A site made largely of greasy side chains, with a few charged ones among them, poses a problem of chemical matching: a binder must cover hydrocarbon without leaving polar groups stranded. Here the site belongs to a TIR domain-containing protein from rosids, and the binder is a nanobody. All structures and binding effects below come from computation, and none from measurement at the bench.

Target: MKHDVFISFRGTDTRYSFTSHLYDALQRKQIDAYIDDKLDGGEKIEPAILEGIEESFISVVIFSENYADSTFCLRELSKILECMETKQQMVLPVFYRLDPCQVQNLTGSYGDALCKHEKDCGSKEVESWRHALKEIANLKHY

Starting nanobody: QVQLQESGGGLVQPGGSLRLSCAASGTTSRILLLGWYRQAPGKERELVASIFVLDITYYAESVEGRFTISRDNVKNTLYLQMNSLKPEDTAMYYCRDQIRNSWGQGTQVTVSS

Here is the predicted structure of the unmutated complex.
Amino acid sequence: MKHDVFISFRGTDTRYSFTSHLYDALQRKQIDAYIDDKLDGGEKIEPAILEGIEESFISVVIFSENYADSTFCLRELSKILECMETKQQMVLPVFYRLDPCQVQNLTGSYGDALCKHEKDCGSKEVESWRHALKEIANLKHY
Amino acid sequence: QVQLQESGGGLVQPGGSLRLSCAASGTTSRILLLGWYRQAPGKERELVASIFVLDITYYAESVEGRFTISRDNVKNTLYLQMNSLKPEDTAMYYCRDQIRNSWGQGTQVTVSS
Repeated sequence: MKHDVFISFRGTDTRYSFTSHLYDALQRKQIDAYIDDKLDGGEKIEPAILEGIEESFISVVIFSENYADSTFCLRELSKILECMETKQQMVLPVFYRLDPCQVQNLTGSYGDALCKHEKDCGSKEVESWRHALKEIANLKHY
Repeated sequence: QVQLQESGGGLVQPGGSLRLSCAASGTTSRILLLGWYRQAPGKERELVASIFVLDITYYAESVEGRFTISRDNVKNTLYLQMNSLKPEDTAMYYCRDQIRNSWGQGTQVTVSS
């Protein structure tokens, strides 16, 4: 494993708030955290990001208000779910200023985002994102 | 390596409370995810609660609202406050560094009327 932690997050929501605090806390403990510095305009996941997910002991997913607006975040989330299911990678959901029920039940901003994505993306891909959101938001760690 | 030592178990009546402690020693840097597990006789070991950096916590459904995980980073000690104890909470309780897969020796909790 190249990294201890991969952090999936919506940059416009948390890059300079919760995510920077988490990163600093991990750094103080000498934990190697992979944080994607890509700007929020990117839609295509770079191969290095996919490798970063695969090569981390833990993936931390920061669910914030606008996480599901980003198809980049949702594609990361799908890869995280794949690694959890195929490699038993540990996944930790964090709900930042967000009621977990909103993600678990796909309501509010999450429901709105997925409805919008159905217009712009294939229905199979959007269904995979619904599945990943529900699976990861309902994790009880073992 | 990290060494983990549990304490605080015992016999308690239903509805009672206990606080378990887990002292961590050795190379305690890079401890990322600590947890409490339990194993009842004839059952598999199960996660009860875990705690991540910034005190982000996770609980098994069966204990949520009754148990509280916490830690003292100065003392390198993990705690489990167990309230409203039920007979089904009877088990050997283990502390674990979930990343390094390091386990303590366990402390027995018995809830009987």

Numbering is sequential along each chain, not by an antibody scheme. Mutations are always in the binder, and the residues they contact are the target's. Each step builds on the current lead, initially the starting nanobody.

## Step 1

L33F+I99L changes L33 in CDR1, which rests on M90 and L92, and I99 in CDR3, which touches I58. The variant is predicted to engage the target about as strongly as the lead, which stays. F33 adds I58 and L99 shifts to D4 and F57, but packing lost elsewhere may cancel any gain.

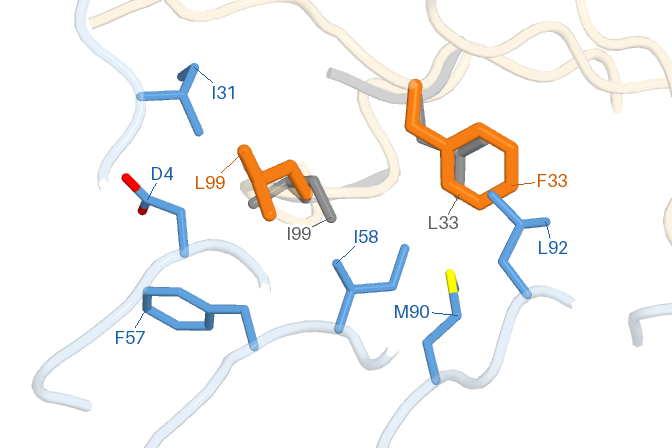
L33F+I99L near target F57, I58, M90 and L92, with old side chains gray, new ones orange and target residues blue. Only one of the repeated predictions is pictured each time, with dashes for its possible hydrogen bonds; the text goes by what most predictions agree on, which may be fewer bonds.

## Step 2

Y58K replaces a CDR2 tyrosine that lies against L92, P93 and H141 and hydrogen-bonds to the P93 backbone. Computed binding decreases sharply, and no reliable pose emerges. A flexible, charged chain is probably a poor substitute for a ring here.

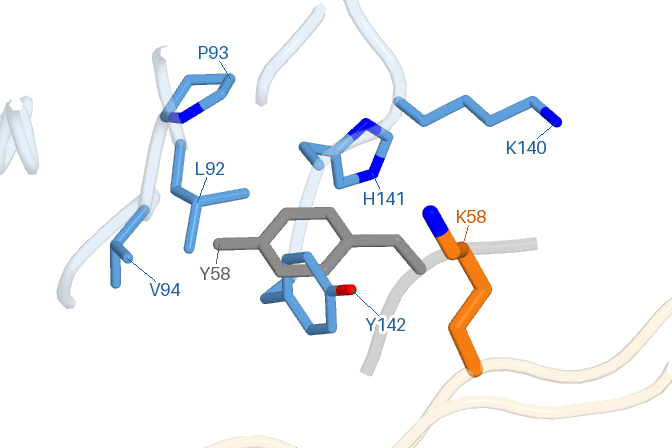
Y58K with target L92, P93 and H141.

## Step 3

I31L+L32F+F52L+V53T spans CDR1 and CDR2. Binder I31 grazes K29, and L32 meets target V5 and I31. F52 covers L22, V60 and L92, while V53 touches L22, L26 and K29. Swap these in and the nanobody ends up a far weaker predicted binder, with no trustworthy placement. Shrinking F52 may leave a hydrophobic gap, though no mutation is isolated.

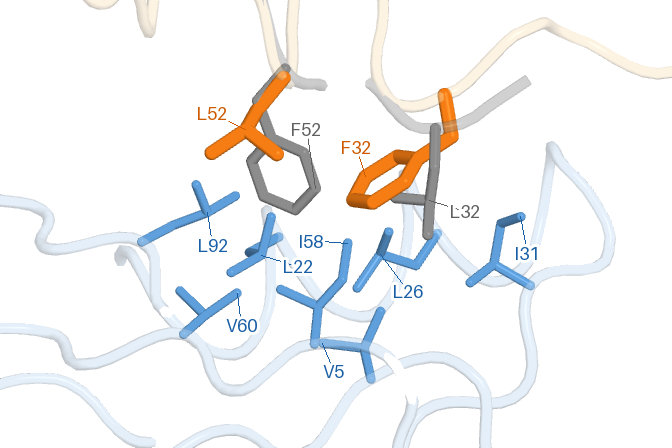
L32F and F52L, laid onto the earlier pose, with target V5, L22, I31 and V60.

## Step 4

Y58I puts a branched hydrocarbon in place of the tyrosine bonded to P93. Predicted affinity is compromised. The isoleucine keeps L92 but loses P93, H141 and the hydrogen bond, suggesting that hydrophobicity alone is insufficient here.

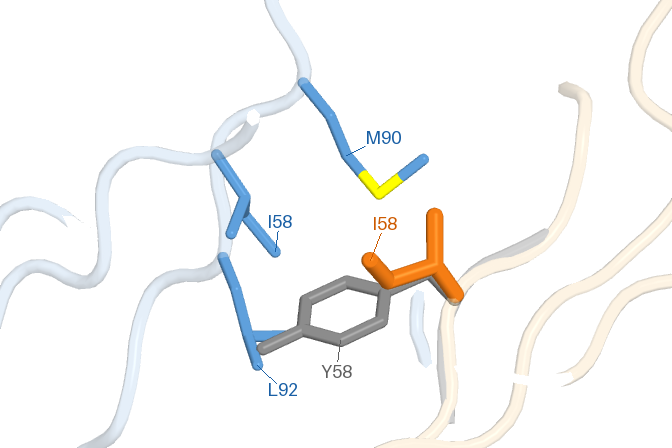
Y58I with target I58, M90 and L92, the old binder laid onto the new pose.

## Step 5

R30F removes a CDR1 arginine that forms a salt bridge with D4 and a hydrogen bond to the Q30 backbone. It renders the binder more potent in the prediction, and becomes the current lead. F30 lies against K29, and binder framework R71 no longer sits near that like charge. Reduced repulsion may help offset the lost polar bonds.

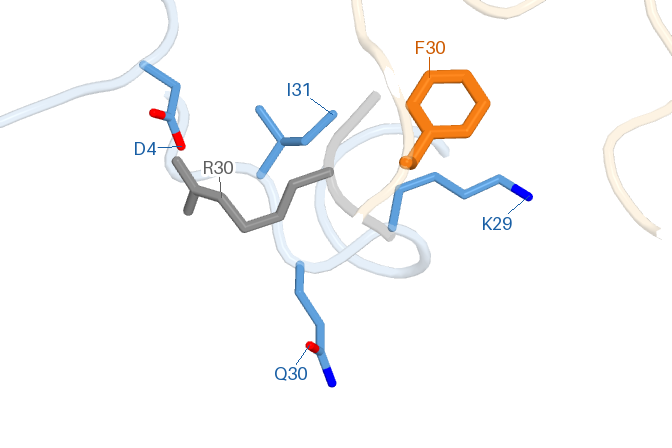
R30F with target D4, K29 and Q30.

## Step 6

S50G+I99W changes a CDR2 serine with no steady contact and an isoleucine that now only brushes I58 and M90. The variant is modelled to engage the target less strongly than the lead. W99 reaches D4 and F57, while G50 makes no lasting contact. Tryptophan's bulk or glycine's flexibility could be responsible.

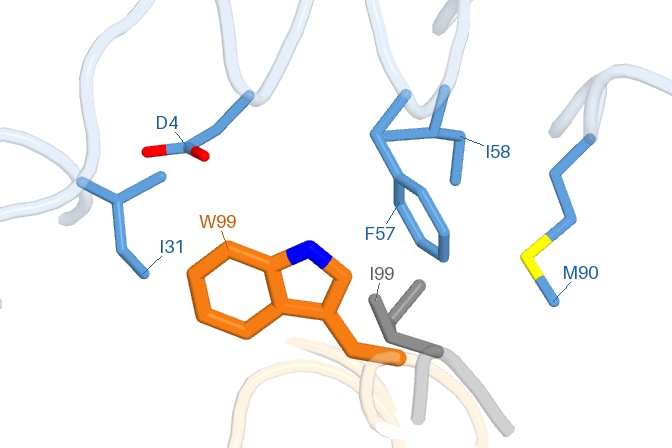
I99W with target D4, F57, I58 and M90.

## Step 7

In L34M+V53I+L54V+Y58K, L34 has no steady partner, V53 touches L26, L54 touches L22 and A25, and Y58 holds L92 and P93. Calculated binding drops steeply, leaving no dependable pose. Y58K did this alone in step 2, so little can be inferred about its companions.

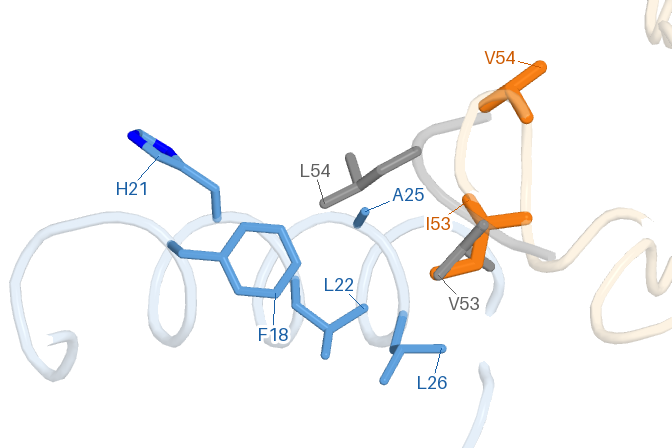
L54V and V53I, laid onto the earlier pose, with target L22, A25 and L26.

## Step 8

V53I+I99V enlarges the residue on L26 and trims the one skimming I58 and M90. With this pair the nanobody ends up a stronger predicted binder, and both mutations carry forward. I53 spans A25 and L26, V99 settles on F57 and I58, and binder L32 gains target I58, although binder I56 loses V94. Small adjustments in size probably improve the fit, but the credit cannot be divided.

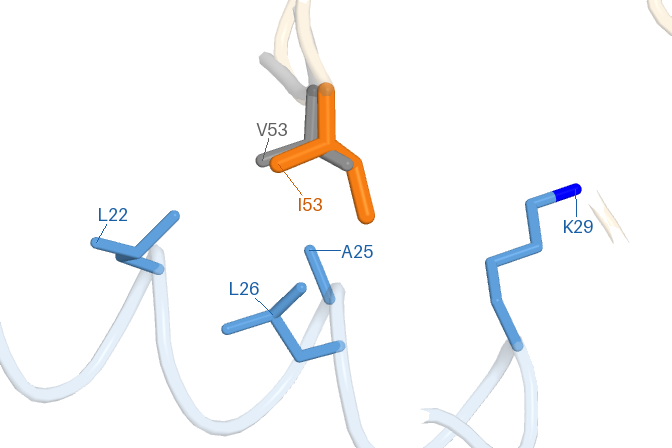
V53I with target L22, A25, L26 and K29.

## Step 9

Q98D changes a CDR3 glutamine that rests on M90. Modelled affinity suffers. D98 hardly reaches M90, and binder Y58 trades its packing on L92 and P93 for Y142. A short, charged side chain likely covers methionine poorly.

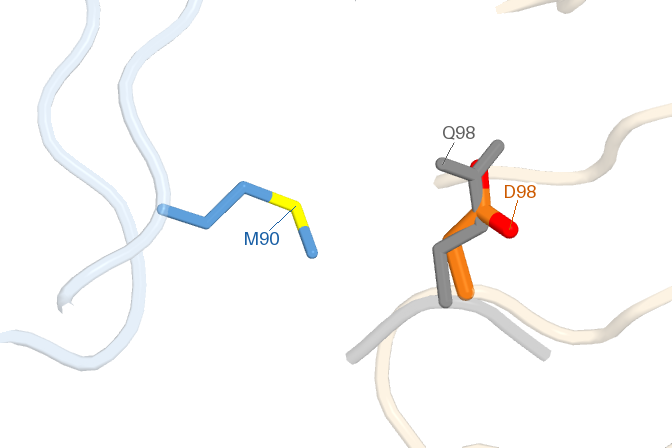
Q98D with target M90.

## Step 10

F30A+Y58D removes the ring on target K29 and I31 and the ring on L92 and P93. The pair renders the binder far less potent by prediction, with no credible pose. Lost packing and a charge beside L92 are both plausible causes.

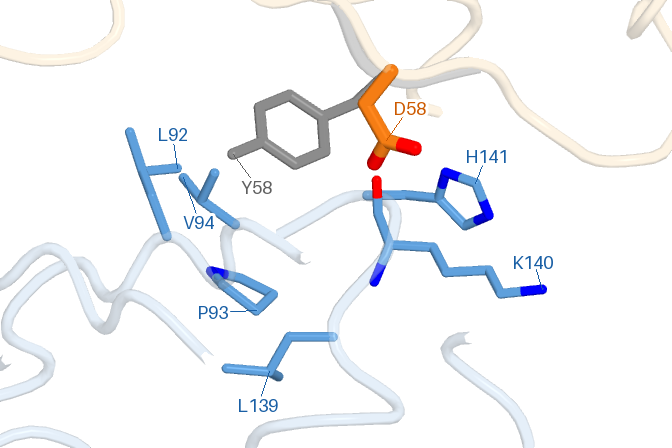
Y58D, laid onto the earlier pose, with target L92, P93 and V94.

## Step 11

F30K+L54V+D55G+Y58H alters those same rings, along with L54, which touches L22 and A25, and D55, which has no steady contact. This variant is predicted to engage the target more strongly, and becomes the current lead.

K30 restores the D4 salt bridge and lies along target I31. V54 meets A25, L26 and K29, while G55 has no partner. H58 retains L92 and the P93 hydrogen bond, apparently supplying the polar ring that lysine, isoleucine and aspartate lack. Binder F52 gains V5 and L26, and I53 leaves A25 and L26. The benefit belongs to the set as a whole.

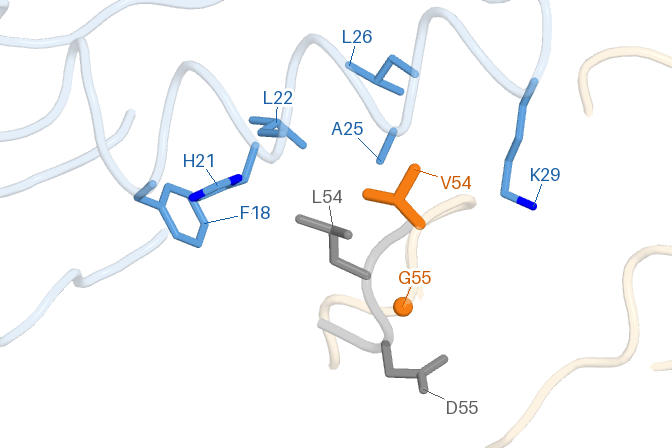
L54V and D55G with target L22, A25, L26 and K29.

## Step 12

L33I moves the branch point of a side chain touching I58 and M90. Computed binding decreases. I33 keeps I58 but loses M90, so branching close to the backbone probably costs reach.

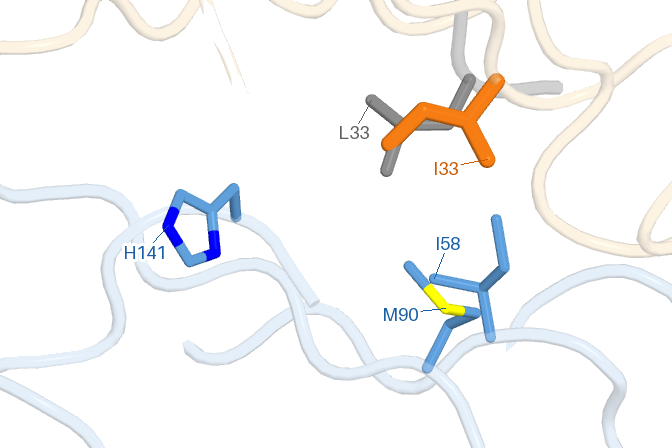
L33I with target I58 and M90.

## Step 13

L32F+F52E changes L32, on target D4, I31 and I58, and F52, nestled among V5, L26, I58, V60 and L92. Swap these in and expected binding is far weaker, with no convincing pose. Burying a carboxylate among hydrocarbons is the likeliest cost, though F32 may also crowd its site.

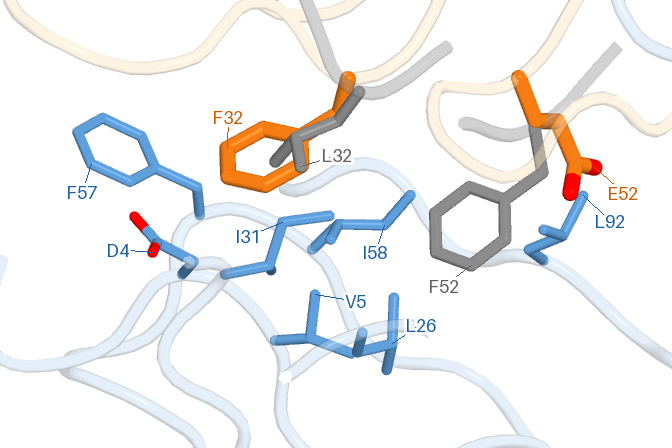
L32F+F52E with target V5, L26, I31, I58 and L92.

## Step 14

F52N+I53W+V54I+R96W alters that same phenylalanine, I53 on target K29 and I31, V54 on A25, L26 and K29, and CDR3's R96, which hydrogen-bonds to the Y142 backbone. Predicted affinity is severely compromised, and the placement is uncertain. A small polar residue at 52 and the added bulk elsewhere are both suspects.

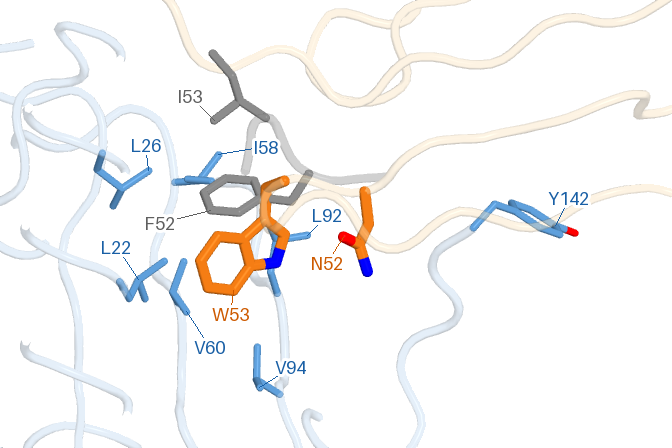
I53W and F52N with target L22, L26, V60 and L92.

## Step 15

L32P+I53L+R96T+Q98D changes L32 on target D4, I31 and I58, I53 on K29 and I31, R96 at Y142, and Q98 on M90. It renders the binder much less potent in the model, with no reliable pose. Q98D was already unfavorable alone, and proline may distort CDR1.

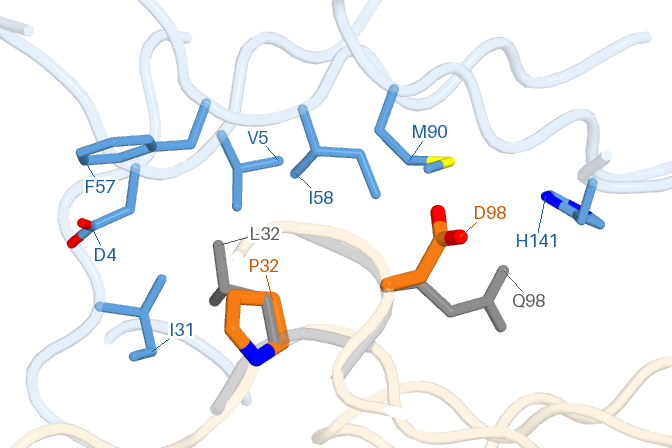
Q98D and L32P, laid onto the earlier pose, with target D4, I31, I58 and M90.

## Step 16

L32P+R96Q revisits the leucine on target D4, I31 and I58 and the arginine bonded to Y142. The variant is predicted to engage the target far less strongly. P32 only grazes I31 and I58, Q96 finds no steady partner, and binder K30 loses its packing and salt bridge. That neighboring loss suggests a displaced CDR1, but either mutation could contribute.

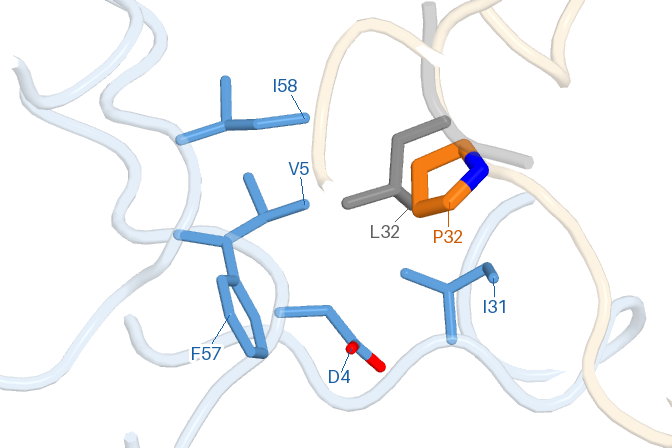
L32P with target D4, I31 and I58.

## Step 17

K30R+I53L+H58Y+Q98L changes K30 at D4, I53 on target K29 and I31, H58 at L92 and P93, and Q98 on M90. Computed binding falls sharply. R30, L53 and L98 keep similar partners, but Y58 loses L92 and the P93 bond, just brushing K140. Tyrosine made that bond in earlier leads, so its fit seems to depend on its surroundings.

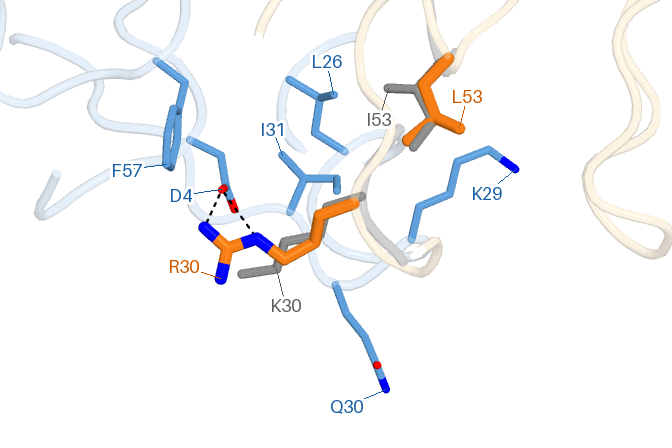
K30R and I53L with target D4, K29 and I31.

## What the target wants

The best design is the lead from step 11, carrying R30K+V53I+L54V+D55G+Y58H+I99V. It is predicted to bind far better than the start, with a confidently modelled interface.

Final nanobody: QVQLQESGGGLVQPGGSLRLSCAASGTTSKILLLGWYRQAPGKERELVASIFIVGITHYAESVEGRFTISRDNVKNTLYLQMNSLKPEDTAMYYCRDQVRNSWGQGTQVTVSS

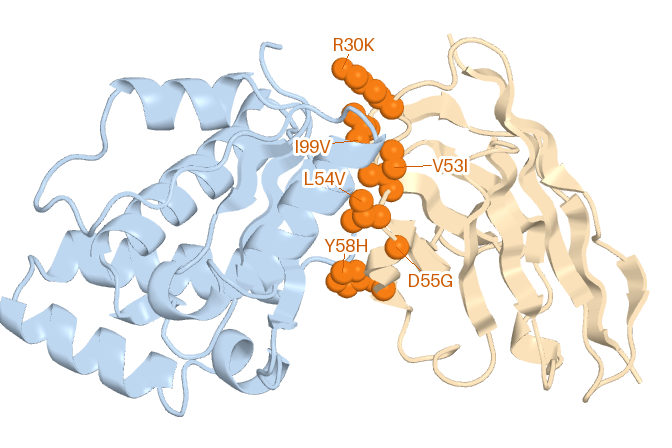
The final complex, target pale blue and binder pale orange, with side chains that differ from the start as orange spheres.

The predictions favor a hydrophobic center, with binder F52 among target V5, L26, I58, V60 and L92, flanked by leucines at binder 32 and 33. Modest aliphatic residues suit binder 53, 54 and 99. Binder 58 does best with a ring that hydrogen-bonds to target P93, histidine in the final setting. Around this center, binder K30 pairs with target D4, R96 bonds to Y142 and Q98 covers M90, although position 30 also accepts phenylalanine.

The predictions disfavor lysine or isoleucine at binder 58, isoleucine at 33 and aspartate at 98. Replacing F52 or R96, or putting proline at 32, also looks risky, though these changes appear only in combinations.